The target is a plasmid stabilization system protein from Bacteroidota.

Target sequence: MKYNLDFIDEVNEDVANAYKFYESKRTGLGEEFLKHLETYFDRIQSEPFHFPEKRKPYREAFIKRFPYIIVYEIVEKSIIIYAIFNTWQDPDKNLAKNI

Starting minibinder, 77 residues: QNFEYLDALSSEFIKLFQEMWDRFDEFMEEGPSEEEFEEFLEEIEEILKENGASEHQIEAELEFLRQEFLYKKSKRQ

Predicted starting complex, target first:
Amino acid sequence: MKYNLDFIDEVNEDVANAYKFYESKRTGLGEEFLKHLETYFDRIQSEPFHFPEKRKPYREAFIKRFPYIIVYEIVEKSIIIYAIFNTWQDPDKNLAKNI
Amino acid sequence: QNFEYLDALSSEFIKLFQEMWDRFDEFMEEGPSEEEFEEFLEEIEEILKENGASEHQIEAELEFLRQEFLYKKSKRQ
Repeated sequence: MKYNLDFIDEVNEDVANAYKFYESKRTGLGEEFLKHLETYFDRIQSEPFHFPEKRKPYREAFIKRFPYIIVYEIVEKSIIIYAIFNTWQDPDKNLAKNI
Repeated sequence: QNFEYLDALSSEFIKLFQEMWDRFDEFMEEGPSEEEFEEFLEEIEEILKENGASEHQIEAELEFLRQEFLYKKSKRQ
């Protein structure tokens, strides 16, 4: 069974901000971040129940090599990506809490 | 409890994160036991402490390493 992967609009801004941050630290590092992020979107789409439900009904998939997580939910035949955020940030600024 | 995230995003800390995961990948190719993996986590914990990670940051990172260890074991068949 193949799940549809849907993104809320805020995720594009989350990704762009992370990309800019890593590029500011080293040229090419933002591209490495994007490659790992895409890999984890693929893992979520192929194995949506693998990653834990840290705060029901939301699941959290970490991005290897970068201190970021992907917050998502499985709703019928769809996977809804709600946020990516830095796990070392202030949790009061966690976008997942606004959903 | 407040998180301290400014220094955690430094270029040096980003390098530490990437090196830690490189070591994890090399270690996992050896086919470690659960006991050997727990010893590896203890080593990583010390490295993170020496580089200024908070206990909360360390706990989160060790949890992510455990999740990846279990994922790779689930792919063994």

The site spans target helices, loops and a strand. It offers aromatic surfaces at F21, F62 and W88, and positive charges at R43, K54, K64 and R65. The binder meets it mainly with helices 1 and 3. All structures and binding effects described here are computed, and none has been measured.

Variant 1 changes A to I at position 8, D to S at 25 and Q to L at 57. Binder A8 is a loop residue without a stable partner, D25 in helix 1 forms salt bridges with target K64 and R65, and Q57 in helix 3 rests on target W88. Predicted affinity is much lower, and no reliable binding arrangement emerges. The lost charge pairing is one plausible cause.

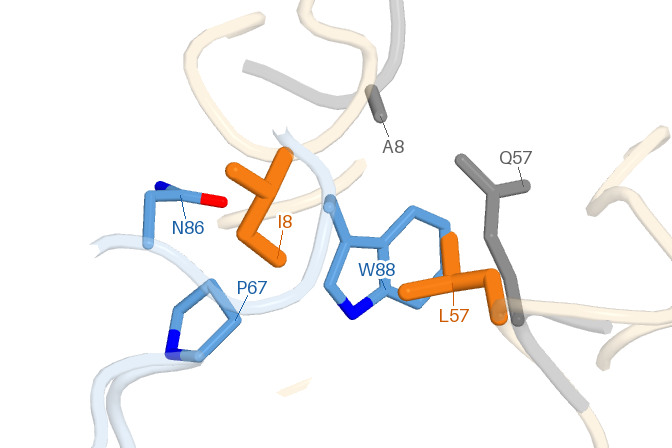
Q to L at 57 and A to I at 8, overlaid on the earlier pose near target P67, N86 and W88, with old side chains gray, new ones orange and target residues blue. Throughout, dashed lines are the polar contacts of just the one model drawn; the discussion ignores those that don't recur across predictions.

Variant 2 alters helix 3: E to Q at position 63, E to D at 68 and Y to A at 71. The glutamates pair with target K54 and R43 respectively, and the tyrosine lies against target R43 and H50. Computed binding goes down. The binder's placement becomes uncertain, perhaps because a charge, some reach and a ring disappear together.

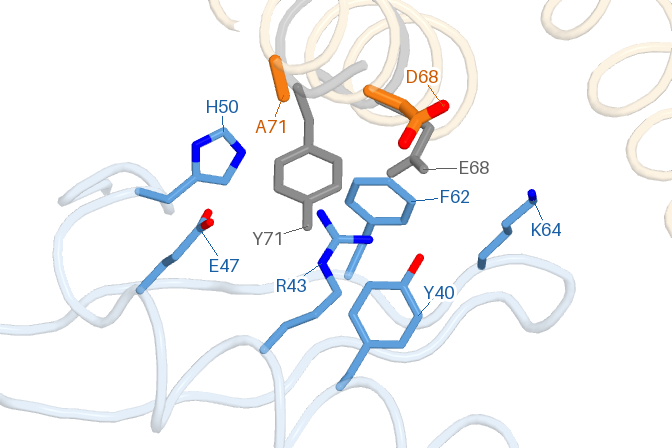
E to D at 68 and Y to A at 71, overlaid on the earlier pose near target R43, H50 and F62.

Variant 3 makes two loop substitutions, L to W at position 9 and A to M at 53. The leucine grazes target F21 and K25, and the alanine touches target W88. The pair is predicted to be tolerated, without gain, and is not kept. Binder W9 reaches target P67 and W88, but losses elsewhere, including the salt bridge to target K54, may offset this.

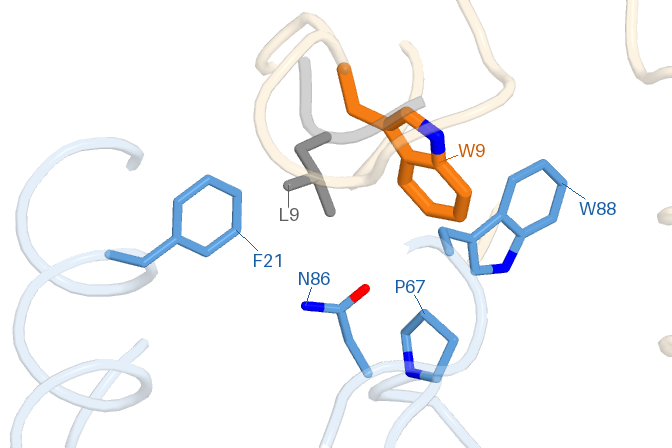
L to W at 9, with target F21, P67, N86 and W88.

Variant 4 changes Q to L at position 67 and Y to Q at 71. In helix 3, the former contacts target F62 and the latter target R43 and H50. It is predicted to bind more weakly. No dependable complex is modelled, though the ring at 71 is a suspect shared with variant 2.

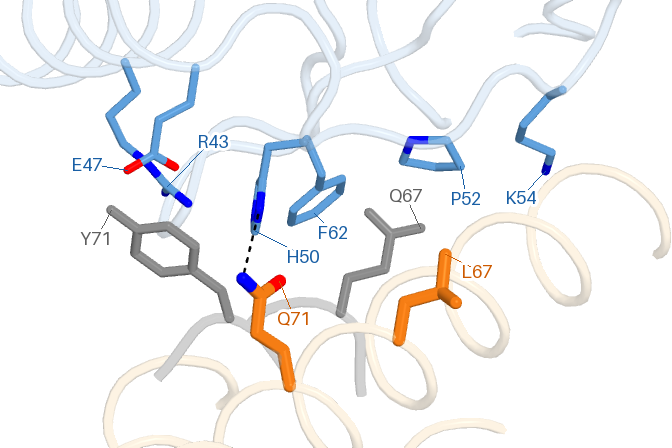
Y to Q at 71 and Q to L at 67, near target R43, H50 and F62.

Variant 5 changes W to E at position 21 and D to E at 25. Both helix 1 residues engage target K64 and R65, and the tryptophan also covers target F62. This is predicted to be damaging, leaving the binding mode unresolved. Extra negative charge probably cannot replace the broad packing surface of an indole.

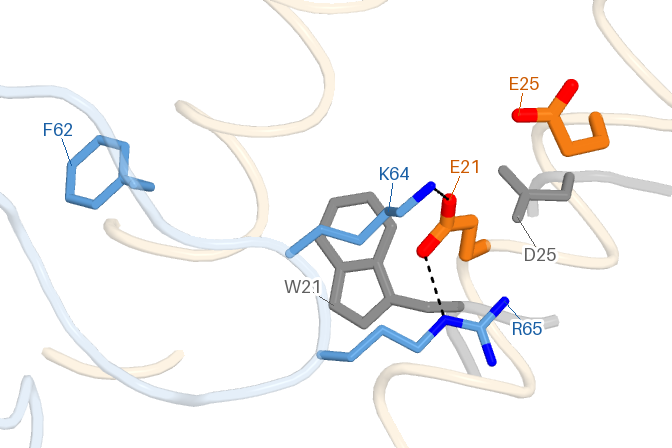
W to E at 21 and D to E at 25, beside target F62, K64 and R65.

Variant 6 changes Q to N at position 1 and A to P at 8, loop residues with no lasting target contact. Computed binding goes up, making this the current lead. Binder N1 stays unengaged, while P8 settles against target W88. Proline stacks well on aromatic rings and stiffens loops, so it is the likelier contributor.

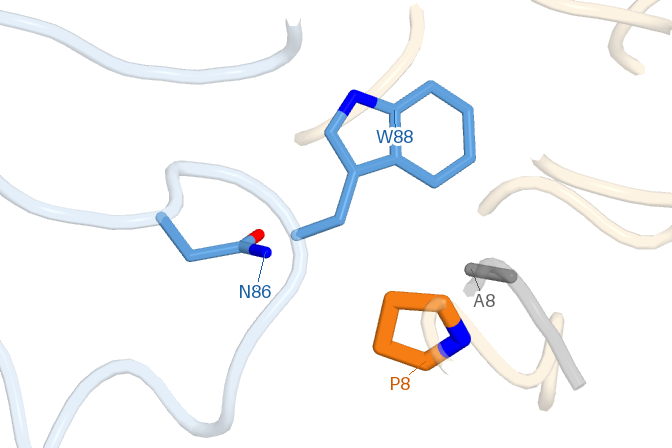
A to P at 8, with target N86 and W88.

Variant 7 changes I to V at position 14 and Q to Y at 18, in helix 1. The isoleucine nestles against target F21, Y22 and K25, and the glutamine hydrogen-bonds to the backbone of target R65. The pair is expected to reduce affinity. Binder Y18 gains a hydrogen bond to target E32, but V14 merely brushes target L29, suggesting that lost packing outweighs the gain.

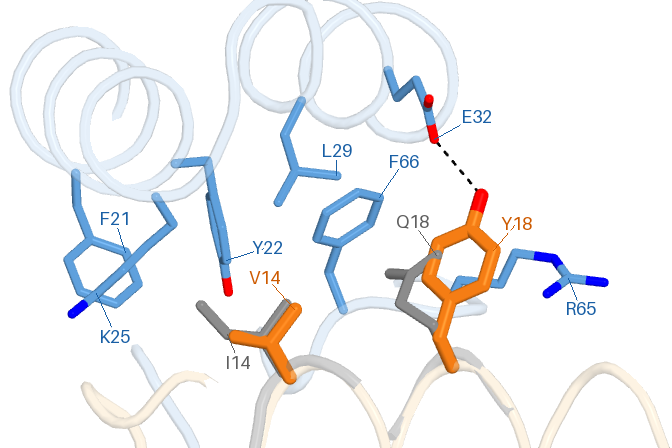
Q to Y at 18 and I to V at 14, among target F21, Y22, L29, E32 and R65.

Variant 8 changes L to K at position 48 in helix 2, plus F to K at 64 and K to I at 75 in helix 3. Their target partners are W88 for the leucine, F62 and I69 for the phenylalanine, and E47 for the lysine. Predicted affinity is lower, with no well-defined pose. Charges at hydrophobic contacts and a lost salt bridge could each contribute.

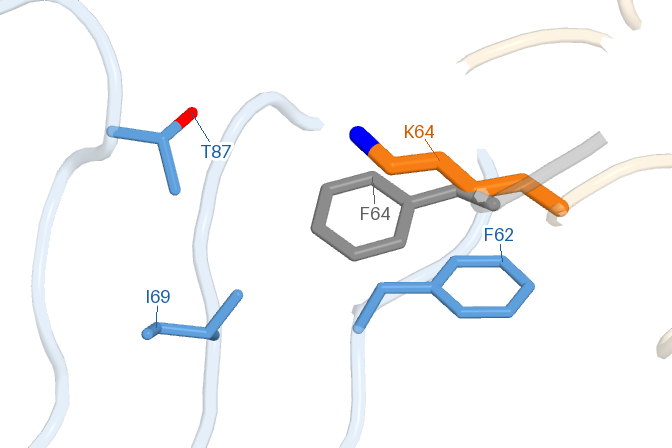
F to K at 64, near target F62, I69 and T87.

Variant 9 changes L to E at position 9 and A to S at 60. The leucine contacts target F21 and makes a backbone hydrogen bond to target K25, while the helix 3 alanine has no regular partner. The variant is predicted to bind more tightly and becomes the current lead. Contacts at both positions are unchanged and do not explain the gain.

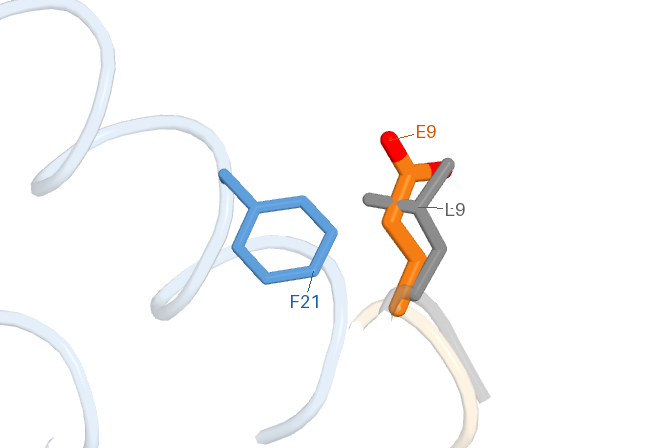
L to E at 9, beside target F21.

Variant 10 changes P to Q at position 8, E to W at 9 and A to F at 53. The proline and alanine touch target W88, and the glutamate target F21 and K25. Computed binding goes down. Both new aromatics meet target W88, but binder Q8 lets go of it and binder F13 leaves target P67. Added bulk apparently does not compensate.

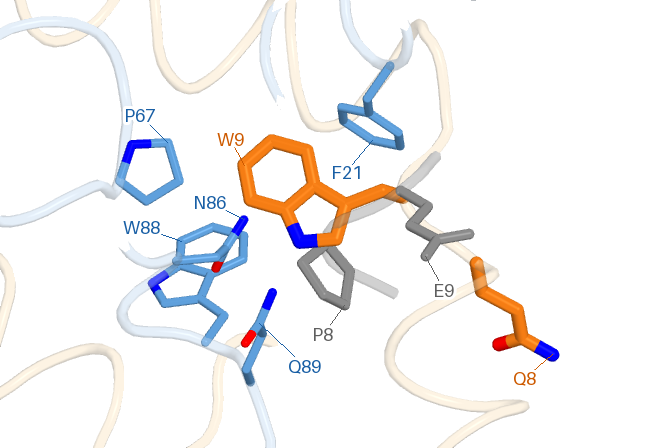
E to W at 9 and P to Q at 8, with target F21, P67 and W88.

Variant 11 changes F to I at position 17 in helix 1 and E to M at 61 in helix 3. The phenylalanine lies across target R65, F66 and P67, and the glutamate hydrogen-bonds to target W88. The combination is predicted to be damaging. Binder I17 contacts target R65 and W88, while M61 keeps its packing without the hydrogen bond. Either substitution could be responsible.

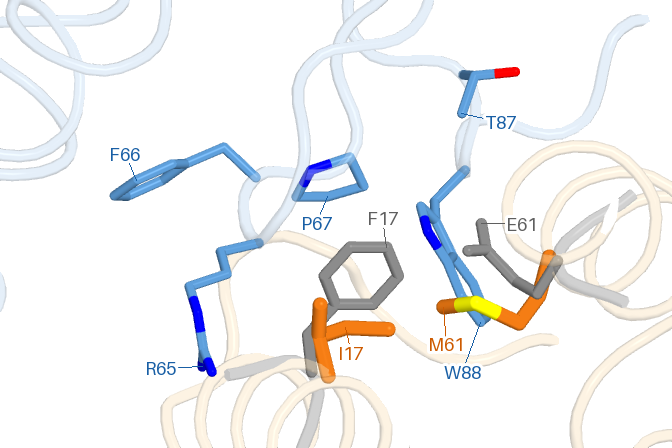
F to I at 17 and E to M at 61, near target R65, F66, P67 and W88.

Variant 12 changes K to D at position 15, an unengaged helix 1 site, and Y to W at 71, against target R43 and H50. Predicted affinity is about the same, so the current lead stands. Binder W71 adds target E47 and binder D15 skims target R26, without evident net benefit.

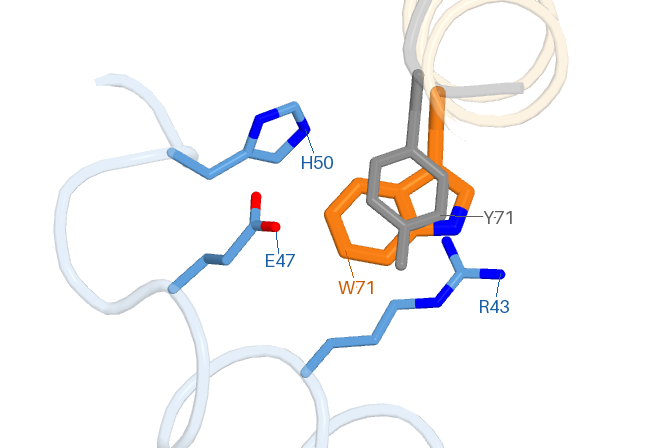
Y to W at 71, with target R43, E47 and H50.

Variant 13 changes F to M at position 17, A to V at 53 and F to H at 64. On the target, the first touches R65 through P67, the second W88, and the third F62 and I69. The set is expected to enhance affinity and is carried forward. All three positions lose contacts, but binder E9 gains target W88, and binder Q18 and Q57 gain hydrogen bonds to target R65 and T87 respectively. Removing the phenylalanines may let the binder settle differently.

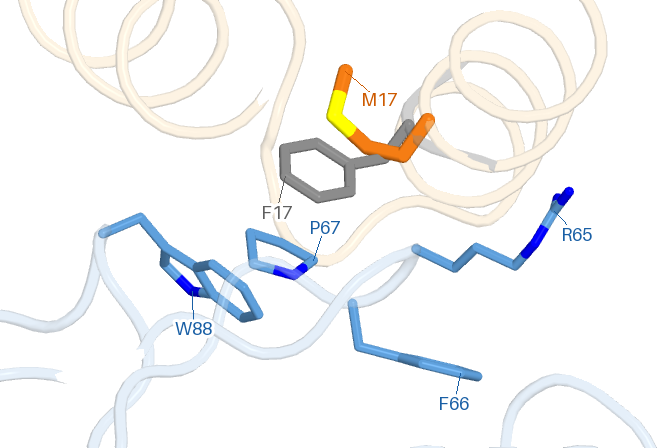
F to M at 17, near target R65, F66, P67 and W88.

Variant 14 makes one substitution, M to I at position 17, where methionine only grazes target R65 and P67. It is predicted to be advantageous and joins the current lead. Isoleucine touches just as lightly, but binder Q57 now packs against target T87 and W88 and hydrogen-bonds to the latter's backbone, so the benefit seems indirect. Variant 11 also had I17, but it replaced phenylalanine there, in different surroundings and alongside M61.

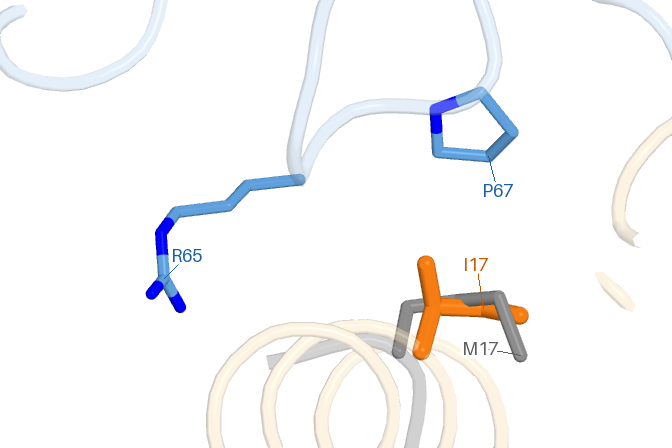
M to I at 17, beside target R65 and P67.

Variant 15 changes E to Y at position 9, F to L at 13 and E to P at 61. Binder E9 contacts target F21, K25 and W88, while binder F13 (helix 1) and E61 lightly touch the surface around target P67. Computed binding goes down sharply. Although binder Y9 hydrogen-bonds to target Q89, binder H56 and Q57 lose their hydrogen bonds to target T87. Proline may be distorting helix 3.

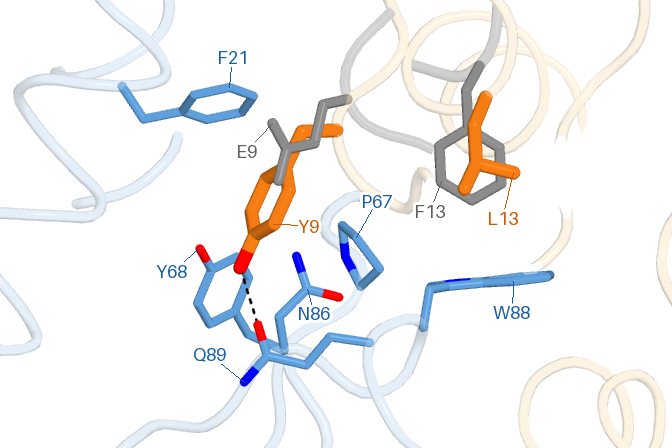
E to Y at 9 and F to L at 13, among target F21, P67, W88 and Q89.

Variant 16 changes Q to W at position 18, H to A at 64 and Y to W at 71. The glutamine hydrogen-bonds to target R65, the histidine meets target F62, and the tyrosine target R43 and H50. Predicted affinity is higher, and this becomes the current lead. Binder W18 keeps the hydrogen bonds and adds packing against target L29, R65 and F66. Binder A64 retains target F62, and W71 extends to target E47 and F51. Broader aromatic coverage probably helps, though no substitution is isolated.

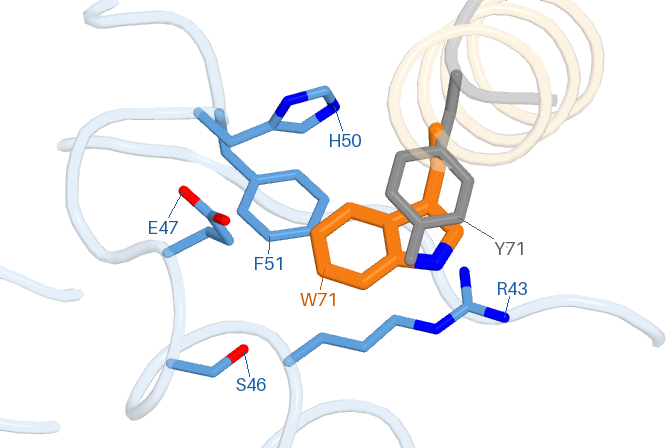
Y to W at 71, with target R43, S46, E47, H50 and F51.

Variant 17 changes E to D at position 9 and W to Y at 71. The glutamate rests on target F21 and W88, and the tryptophan spans target R43, E47, H50 and F51. It is predicted to bind far more weakly. Binder D9 trades packing against target W88 for a hydrogen bond, and Y71 loses target E47 and F51. Reduced reach at either position may matter, although variant 12 cautions against blaming tyrosine alone.

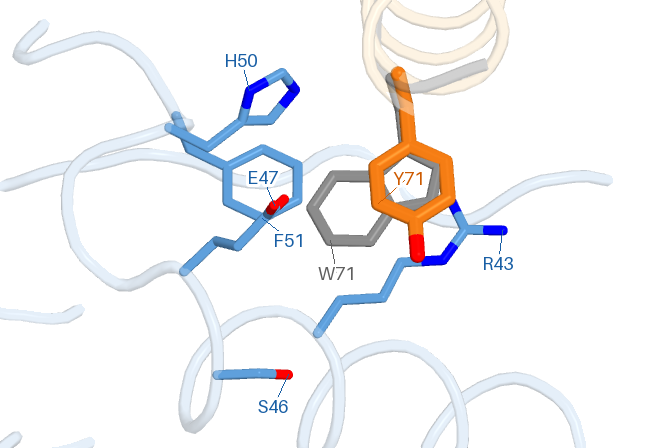
W to Y at 71, with target R43, S46, E47, H50 and F51.

The best design is variant 16, with much higher predicted affinity than the start and a well-defined modelled interface. It carries N1, P8, E9, I17, W18, V53, S60, A64 and W71.

Final sequence: NNFEYLDPESSEFIKLIWEMWDRFDEFMEEGPSEEEFEEFLEEIEEILKENGVSEHQIESELEALRQEFLWKKSKRQ

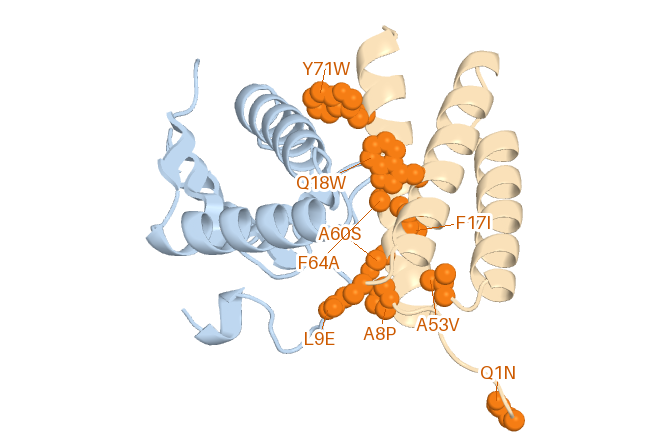
The final complex, with the target pale blue, the binder pale orange and side chains that differ from the start as orange spheres.

The predictions favor a binder with proline at 8 and glutamate at 9, together covering target W88 and F21. In helix 1 they favor isoleucines at 14 and 17, tryptophans at 18 and 21 against target R65, and aspartates at 22 and 25 facing the positive patch of target K64 and R65. In helix 3, the favored pattern is hydrogen bonding from H56 and Q57 to target T87, glutamates at 63 and 68 for target K54 and R43, Q67 against target F62, and a large aromatic at 71 over target R43 and H50. Position 64 can be small.

Judging mostly from combined substitutions, the predictions argue against removing those salt bridges, stripping the rings from 21 or 71, shortening 9 or 14, putting lysine at 48 or 64, and placing proline within helix 3. Extra bulk against target W88 does not by itself promise tighter predicted binding.